Scientist: The target is the formate dehydrogenase F4B subunit from Rhizobiaceae: MSTAADIEAYFDLVAAHQRRDPALTPLQAGILSGADLGIATDTRTFARALGIAHALVLRELAALVERDVGIRIIRRDERTMRVFYAFNSDG

The starting antibody Fv, with heavy (HC) and light (LC) chains each numbered sequentially, is: VH: QVQLQQSGPRLVRPSQTLSLTCAISGDSISSEKSTWSWIRQSPSRGLEWLGRTFYSDDWENDYAVSVKSRITVNPDTSRNQFTLQLNSVTPEDTALYYCARQDSEDEPNAFDYWGQGTLVTVSS VL: QSALTQPASVSGSPGQSITISCTGTSSDIGKYDELTWYQQHPDKAPKVLLYYVSKRASGVSSRFSGSKSGNTASLTISGLQAEDQADYHCSSLNIDEEWVFGGGTKLTVL

Backbone model:
């Protein structure tokens, strides 16, 4: 659930992820940051929280998974095209 | 065999609320593999998806933007049914209304089972 | 006013092949592979023919095939038979995750 504190922490983490890995797009860093903060761990919830197209999140997640950054796919729900993922930043 | 059985025909006056019911047999409305939709068909608009309800850790709804301010789709788990409520109807809501299932395993995300249709006429 | 454009009518003779097109914007048809074709006989509910662009529903003849290139999907019916006379609808999941439909195509078998 997004709050004012969560929003601020999210943007701080996005910036931190991009500084650590400049190849990340802002949305890819956002996916990692949202997972870290417990804001969202599935593509549809994340897209709705940010007010962006779910199809865009799906594309960015697929690209992100091909990199070895500690994100893995848990399961898919075909009814909603949701992809559930986990992120371990220790990784 | 999955079957969807709908309410009978409706005549509704403008500004009133349309209510329809769809009873399910051969599947559970709470199935985490299915979603339950209302779709209508008219000569002027063709087929239109209106909205759905489904269970995914909790009950969820998705509604078409064109009707989002007026529509409610509710499950009734005790009767294995779901309902359509469409408020403030106008003659433009005159159509044949179908309920339909989407399943994640059989023909994924296609509307594979449909009710028989309910003719709804909105007229003064 | 349908989000997806189909020809209003198509005709063919028994044994011929015909193709029905379904075109939309990138937002309406170009974002997901959830593209379905339905057949509808008079006074009946639609029936799934193809899903996921080209996969045939259970019991559907191999005479029905589908494809999609860019923002245009196509349904091809080979070896036309009298019972193929029906309305045909395409549907797609759009960028807003609403299902949108074509206006329908009436196929006449002469």
């Amino acid at each position: 659930m997004s709050t004012a504190a969560d929003i601020e922490a999210y943007f701080d983490l996005v910036a931190a992820h991009q500084r650590r890995d400049p190849a990340l797009t802002p949305l890819q860093a956002g996916i990692l940051s949202g997972a870290d903060l417990g804001i969202a761990t599935d593509t549809r919830t994340f897209a709705r929280a940010l007010g962006i197209a779910h199809a865009l999140v799906l594309r960015e997640l697929a690209a992100l998974v091909e990199r070895d950054v500690g994100i893995r796919i848990i399961r898919r729900d075909e009814r909603t095209m949701r992809v559930f993922y986990a992120f371990n930043s220790d990784g | 065999q999955v079957q969807l059985q709908q309410s009978g025909p409706r005549l509704v006056r403008p500004s009133q609320t349309l209510s329809l019911t769809c009873a399910i047999s051969g599947d559970s409305i709470s199935s985490e593999k299915s979603t339950w939709s209302w779709i209508r068909q008219s000569p002027s608009r063709g087929l239109e998806w209106l909205g759905r309800t489904f269970y995914s850790d909790d009950w969820e709804n998705d509604y078409a933007v064109s009707v989002k301010s007026r529509i409610t789709v509710n499950p009734d788990t005790s009767r294995n049914q779901f309902t359509l409520q469409l408020n403030s109807v106008t003659p433009e809501d005159t159509a044949l209304y179908y309920c339909a299932r989407q399943d994640s395993e059989d023909e994924p995300n296609a509307f594979d089972y449909w009710g028989q249709g309910t003719l709804v006429t909105v007229s003064s | 006013q349908s989000a997806l454009t189909q020809p209003a009518s198509v005709s063919g003779s028994p044994g011929q092949s015909i193709t029905i097109s379904c075109t939309g914007t990138s937002s309406d048809i170009g974002k997901y592979d959830e593209l379905t074709w339905y057949q509808q006989h008079p006074d009946k509910a639609p029936k799934v023919l193809l899903y996921y662009v080209s996969k045939r529903a259970s019991g559907v003849s191999s005479r029905f095939s589908g494809s999609k290139s860019g923002n245009t999907a196509s349904l091809t019916i080979s070896g036309l038979q009298a019972e193929d006379q029906a309305d045909y609808h395409c549907s797609s999941l759009n960028i807003d995750e609403e299902w949108v439909f074509g206006g329908g195509t009436k196929l006449t078998v002469l």

Colleague: Every structure and outcome here is a computed prediction, with no laboratory measurement behind it.

Scientist: Round one is HC E60Q+N109Y. In CDR-H2, E60 forms a salt bridge with target R82, while N109 in CDR-H3 hydrogen-bonds to the backbone of target E78. What happens?

Colleague: The predicted effect is strongly negative, so the start remains the working design. No reliable pose emerges. Lost charge or added bulk could be responsible, but the swaps aren't separated.

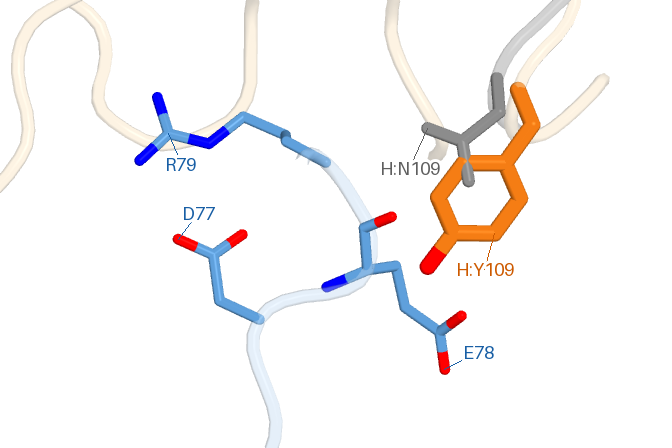
HC N109Y is overlaid on the earlier pose near target D77, E78 and R79, with the old side chain gray, the new one orange and target residues blue. In every panel, a dashed line is a polar contact in that particular model; the description keeps to bonds found in a majority of the models.

Scientist: What about HC D58F + LC E97V? D58 has no stable contact. E97, in CDR-L3, pairs with target R44, hydrogen-bonds to H54, and rests against H54 and M81.

Colleague: The pair is predicted to strengthen binding and enters the working design. HC F58 lies against target R48, and LC V97 against A55 and M81. Nearby, HC F54, D57 and W59 gain contacts with target R44, R82 and R48, respectively, while HC E60, HC D62 and LC Y32 lose polar links to R82, R48 and A55. Nonpolar packing may outweigh the losses, though neither swap can take sole credit.

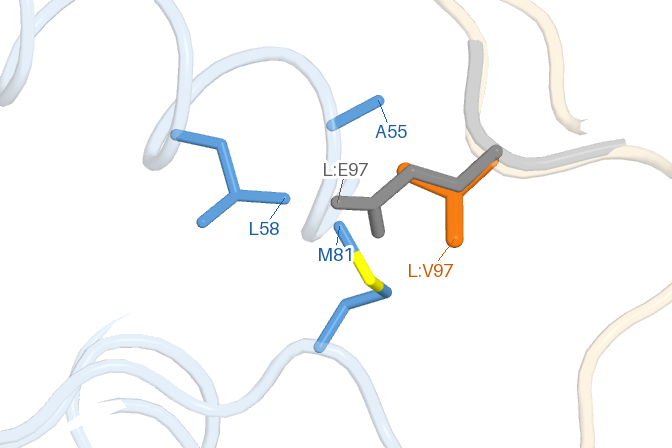
LC E97V is shown near target A55, L58 and M81, with the old binder overlaid on the new pose.

Scientist: HC F54 now touches target R44 and T80. How does F54I fare?

Colleague: It is a poorer predicted binder, so F54 stays. Isoleucine keeps T80 but loses R44, suggesting that the ring's reach and flat face suit the arginine.

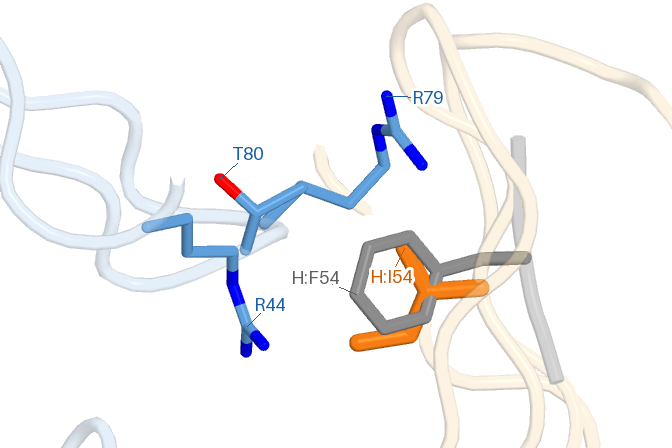
HC F54I is shown with target R44, R79 and T80.

Scientist: And HC R52I? This CDR-H2 arginine hydrogen-bonds to the backbone of target R79 and sits near the like charge of R44.

Colleague: That is computed to be unfavorable and is dropped. Isoleucine makes no lasting contact. The hydrogen bond is probably worth more than relief from the repulsion.

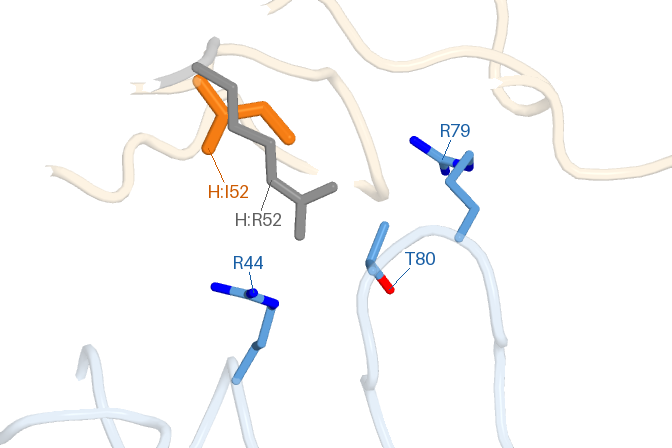
HC R52I appears beside target R44, R79 and T80.

Scientist: Next is HC P108K + LC D96E. P108, in CDR-H3, grazes target E78, and D96, in CDR-L3, forms a salt bridge with R59.

Colleague: Predicted binding is about the same, and neither swap is kept. LC E96 preserves its bridge, and HC K108 adds one to target E78. An extra ion pair may barely repay the cost of shedding water.

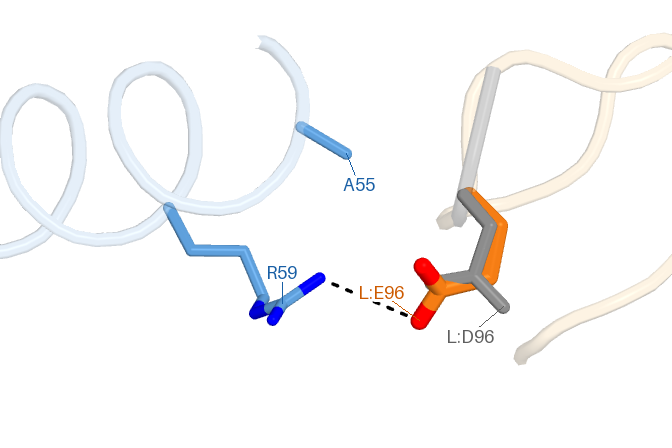
LC D96E is shown with target A55 and R59.

Scientist: What does HC N109D do, where asparagine bonds to the backbone of target E78?

Colleague: It is predicted to weaken binding greatly, so N109 stays. With no dependable pose, I can only infer a reason: aspartate is similar in size, but its side chain can't donate a hydrogen bond and brings negative charge near E78. A small neutral residue may fit best.

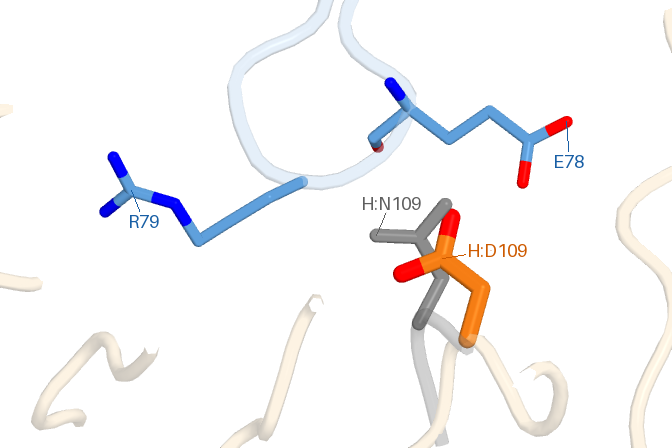
HC N109D is overlaid on the earlier pose beside target E78 and R79.

Scientist: How about HC S56E + LC E34W? S56 hydrogen-bonds to target R82, and E34, in CDR-L1, currently pairs with target R76.

Colleague: This is a far poorer predicted binder and is set aside. Its placement is too uncertain to read contacts from. Either larger side chain might crowd the interface.

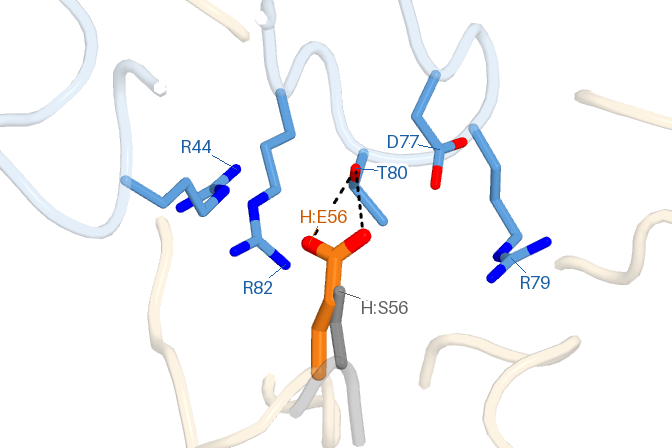
HC S56E is shown among target R44, D77, R79, T80 and R82.

Scientist: In CDR-H3, HC S104 lies against target R79. What comes of S104R?

Colleague: It is computed to be highly unfavorable, and serine stays. There is no trustworthy pose, but a long positive side chain could both crowd and repel R79.

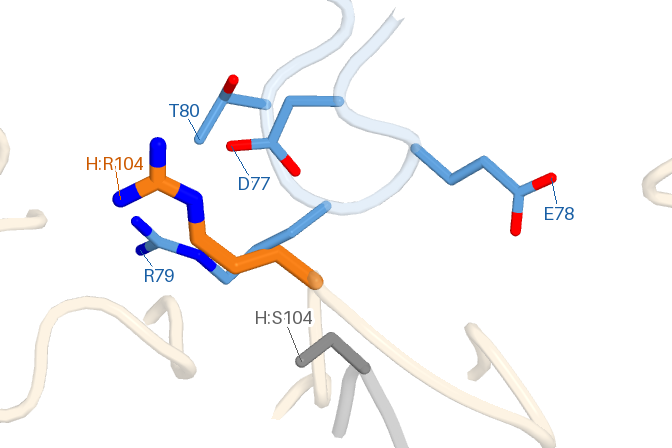
HC S104R is overlaid on the earlier pose near target D77, E78, R79 and T80.

Scientist: And HC E32K? This CDR-H1 residue bonds to target R79 through its own backbone.

Colleague: The predicted effect is negative, so it isn't kept. The backbone bond survives, but HC S56 loses its hydrogen bond to target R82, and HC E60 loses a salt bridge it now makes with R48. Positive charge near R79 may shift the fit.

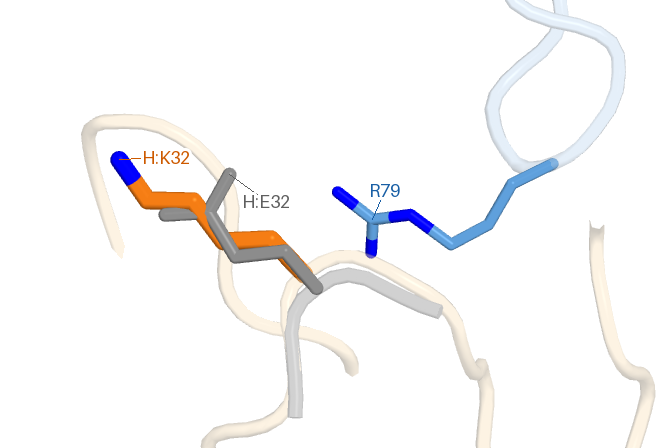
HC E32K appears beside target R79.

Scientist: This round is LC E34Y, again replacing the partner of target R76.

Colleague: It is predicted to boost binding and joins the working design. Tyrosine hydrogen-bonds to target E78 and nestles against E78 and M81, although HC N109 loses its bond to E78's backbone. A neutral donor probably suits that acidic neighbor better than glutamate does. Tryptophan is bulkier and lacks the hydroxyl, but its round also included HC S56E.

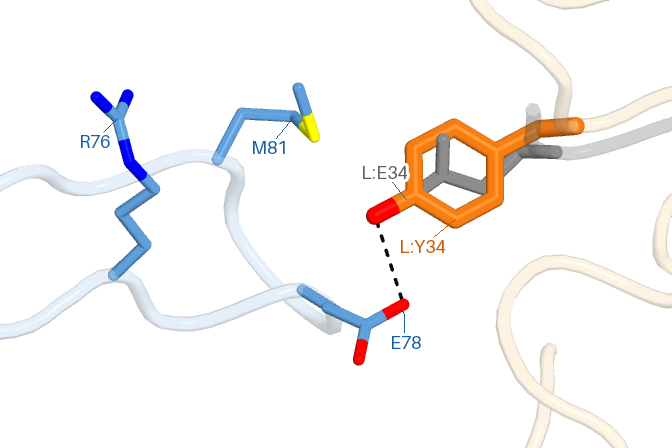
LC E34Y is shown with target R76, E78 and M81.

Scientist: What about HC E60D? The glutamate now leans on target R44 and forms salt bridges with R44 and R48.

Colleague: That is computed to be favorable and is carried forward. Aspartate keeps only the R44 bridge, while HC F58 gains contact with target T45. The shorter acid may let the loop settle more snugly.

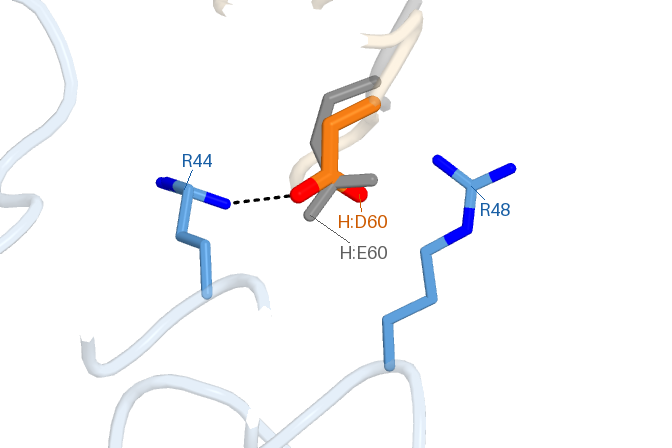
HC E60D appears with target R44 and R48.

Scientist: Back at HC E32, with its backbone bond to target R79, what does E32T do?

Colleague: The predicted effect is neutral, so E32 stays. Threonine keeps the bond. Taken with lysine, this suggests that negative charge is optional here, while positive charge is unwelcome.

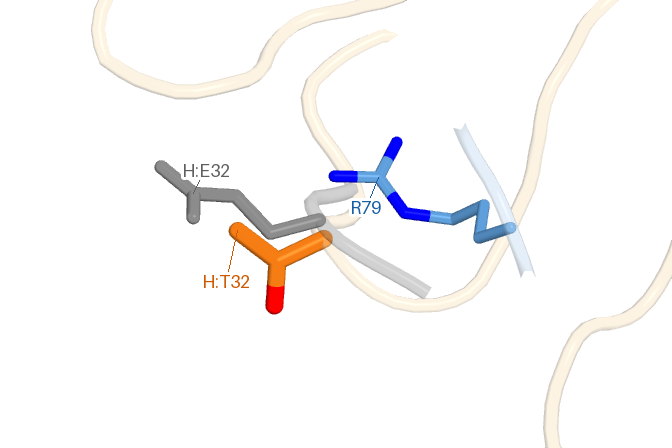
HC E32T is shown beside target R79.

Scientist: Now take HC R52A+D60Q. R52 bonds to the backbone of target R79, and D60 pairs with R44.

Colleague: Together they are predicted to diminish binding sharply, and both are dropped. Alanine has no steady partner, and glutamine touches and hydrogen-bonds to R44 without a salt bridge. HC T35 also loses target R79, and HC W59 its bond to R48. Disturbing both anchors probably compounds the cost.

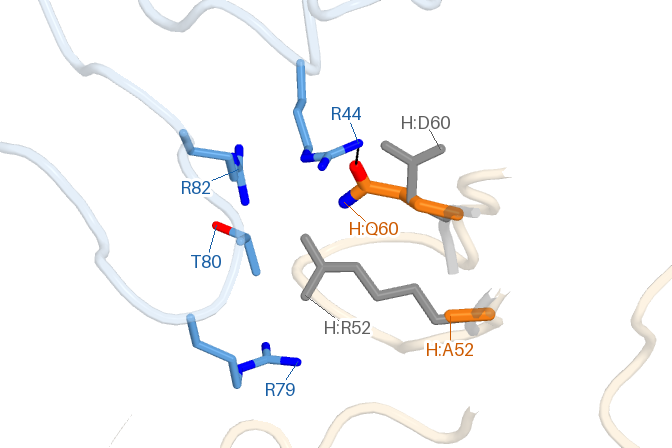
HC R52A+D60Q is shown with target R44, R79, T80 and R82.

Scientist: And HC R52Q + LC I95E? R52 has that same bond, while I95, in CDR-L3, only brushes target A55.

Colleague: The pair is predicted to weaken binding, leaving the working design unchanged. HC Q52 holds no stable contact and LC E95 merely skims target A55 and R59, though HC D60 gains a bridge to R48. Glutamine may be too short to stand in for arginine, but its share isn't isolated.

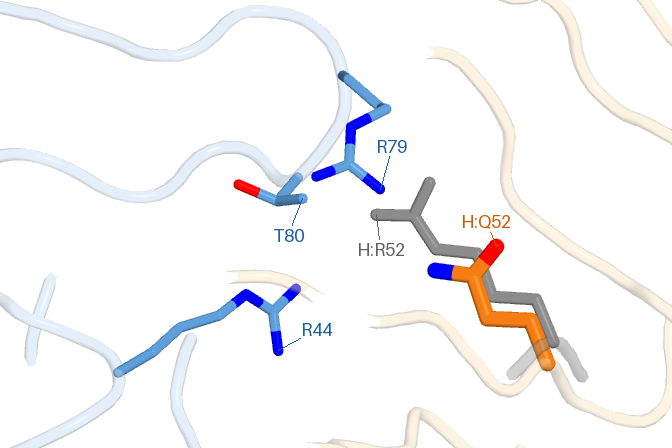
HC R52Q appears with target R44, R79 and T80.

Scientist: What of HC R52T+Y55S? Both original residues hydrogen-bond to target R79, Y55 through its own backbone.

Colleague: The predicted effect is strongly negative, so neither is kept. HC S55 retains the backbone bond, but T52 falls out of contact, and HC S56 loses its hydrogen bonds to target R82. Beyond the missing arginine, removing tyrosine may unsettle the loop.

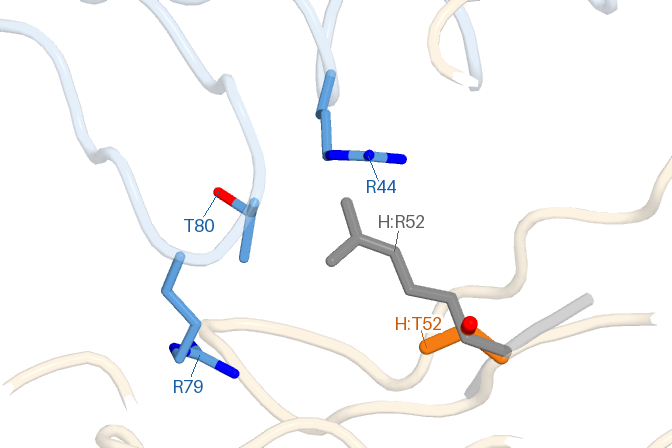
HC R52T is shown near target R44, R79 and T80.

Scientist: Which design comes out best?

Colleague: The one carrying HC D58F+E60D and LC E34Y+E97V. It is a far better predicted binder than the start, with a confidently modelled interface: VH: QVQLQQSGPRLVRPSQTLSLTCAISGDSISSEKSTWSWIRQSPSRGLEWLGRTFYSDFWDNDYAVSVKSRITVNPDTSRNQFTLQLNSVTPEDTALYYCARQDSEDEPNAFDYWGQGTLVTVSS VL: QSALTQPASVSGSPGQSITISCTGTSSDIGKYDYLTWYQQHPDKAPKVLLYYVSKRASGVSSRFSGSKSGNTASLTISGLQAEDQADYHCSSLNIDVEWVFGGGTKLTVL

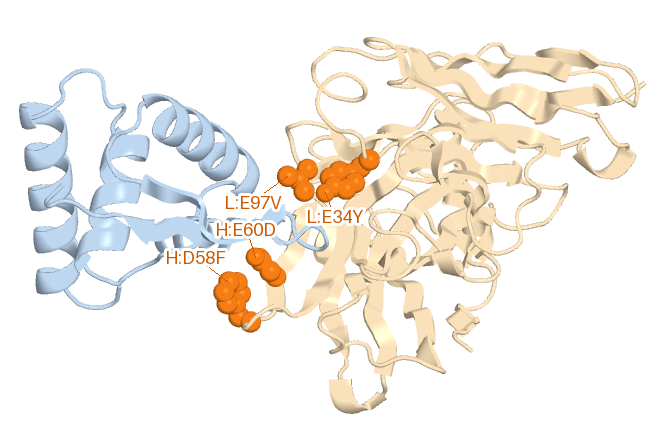
The whole final complex shows the target in pale blue and the binder in pale orange, with side chains that differ from the start as orange spheres.

Scientist: So what does this target want from a binder?

Colleague: The predictions favor a CDR-H2 that meets the target's arginines with rings and acids: HC F54 and F58 against R44, F58 also against R48, and D57 paired with R82. A short acid at HC 60 joins framework D62 at R44. Target R79 is held by binder backbone bonds and by HC R52, which is worth keeping despite the nearby like charge.

On the light chain, they favor tyrosine at 34 for target E78, an acid at 96 for R59, and valine at 97 against A55 and M81, a swap seen only alongside HC D58F. They disfavor shortening HC R52, losing the ring at HC 54, putting an acid at HC 109, and placing positive side chains at HC 32 or 104, beside target R79.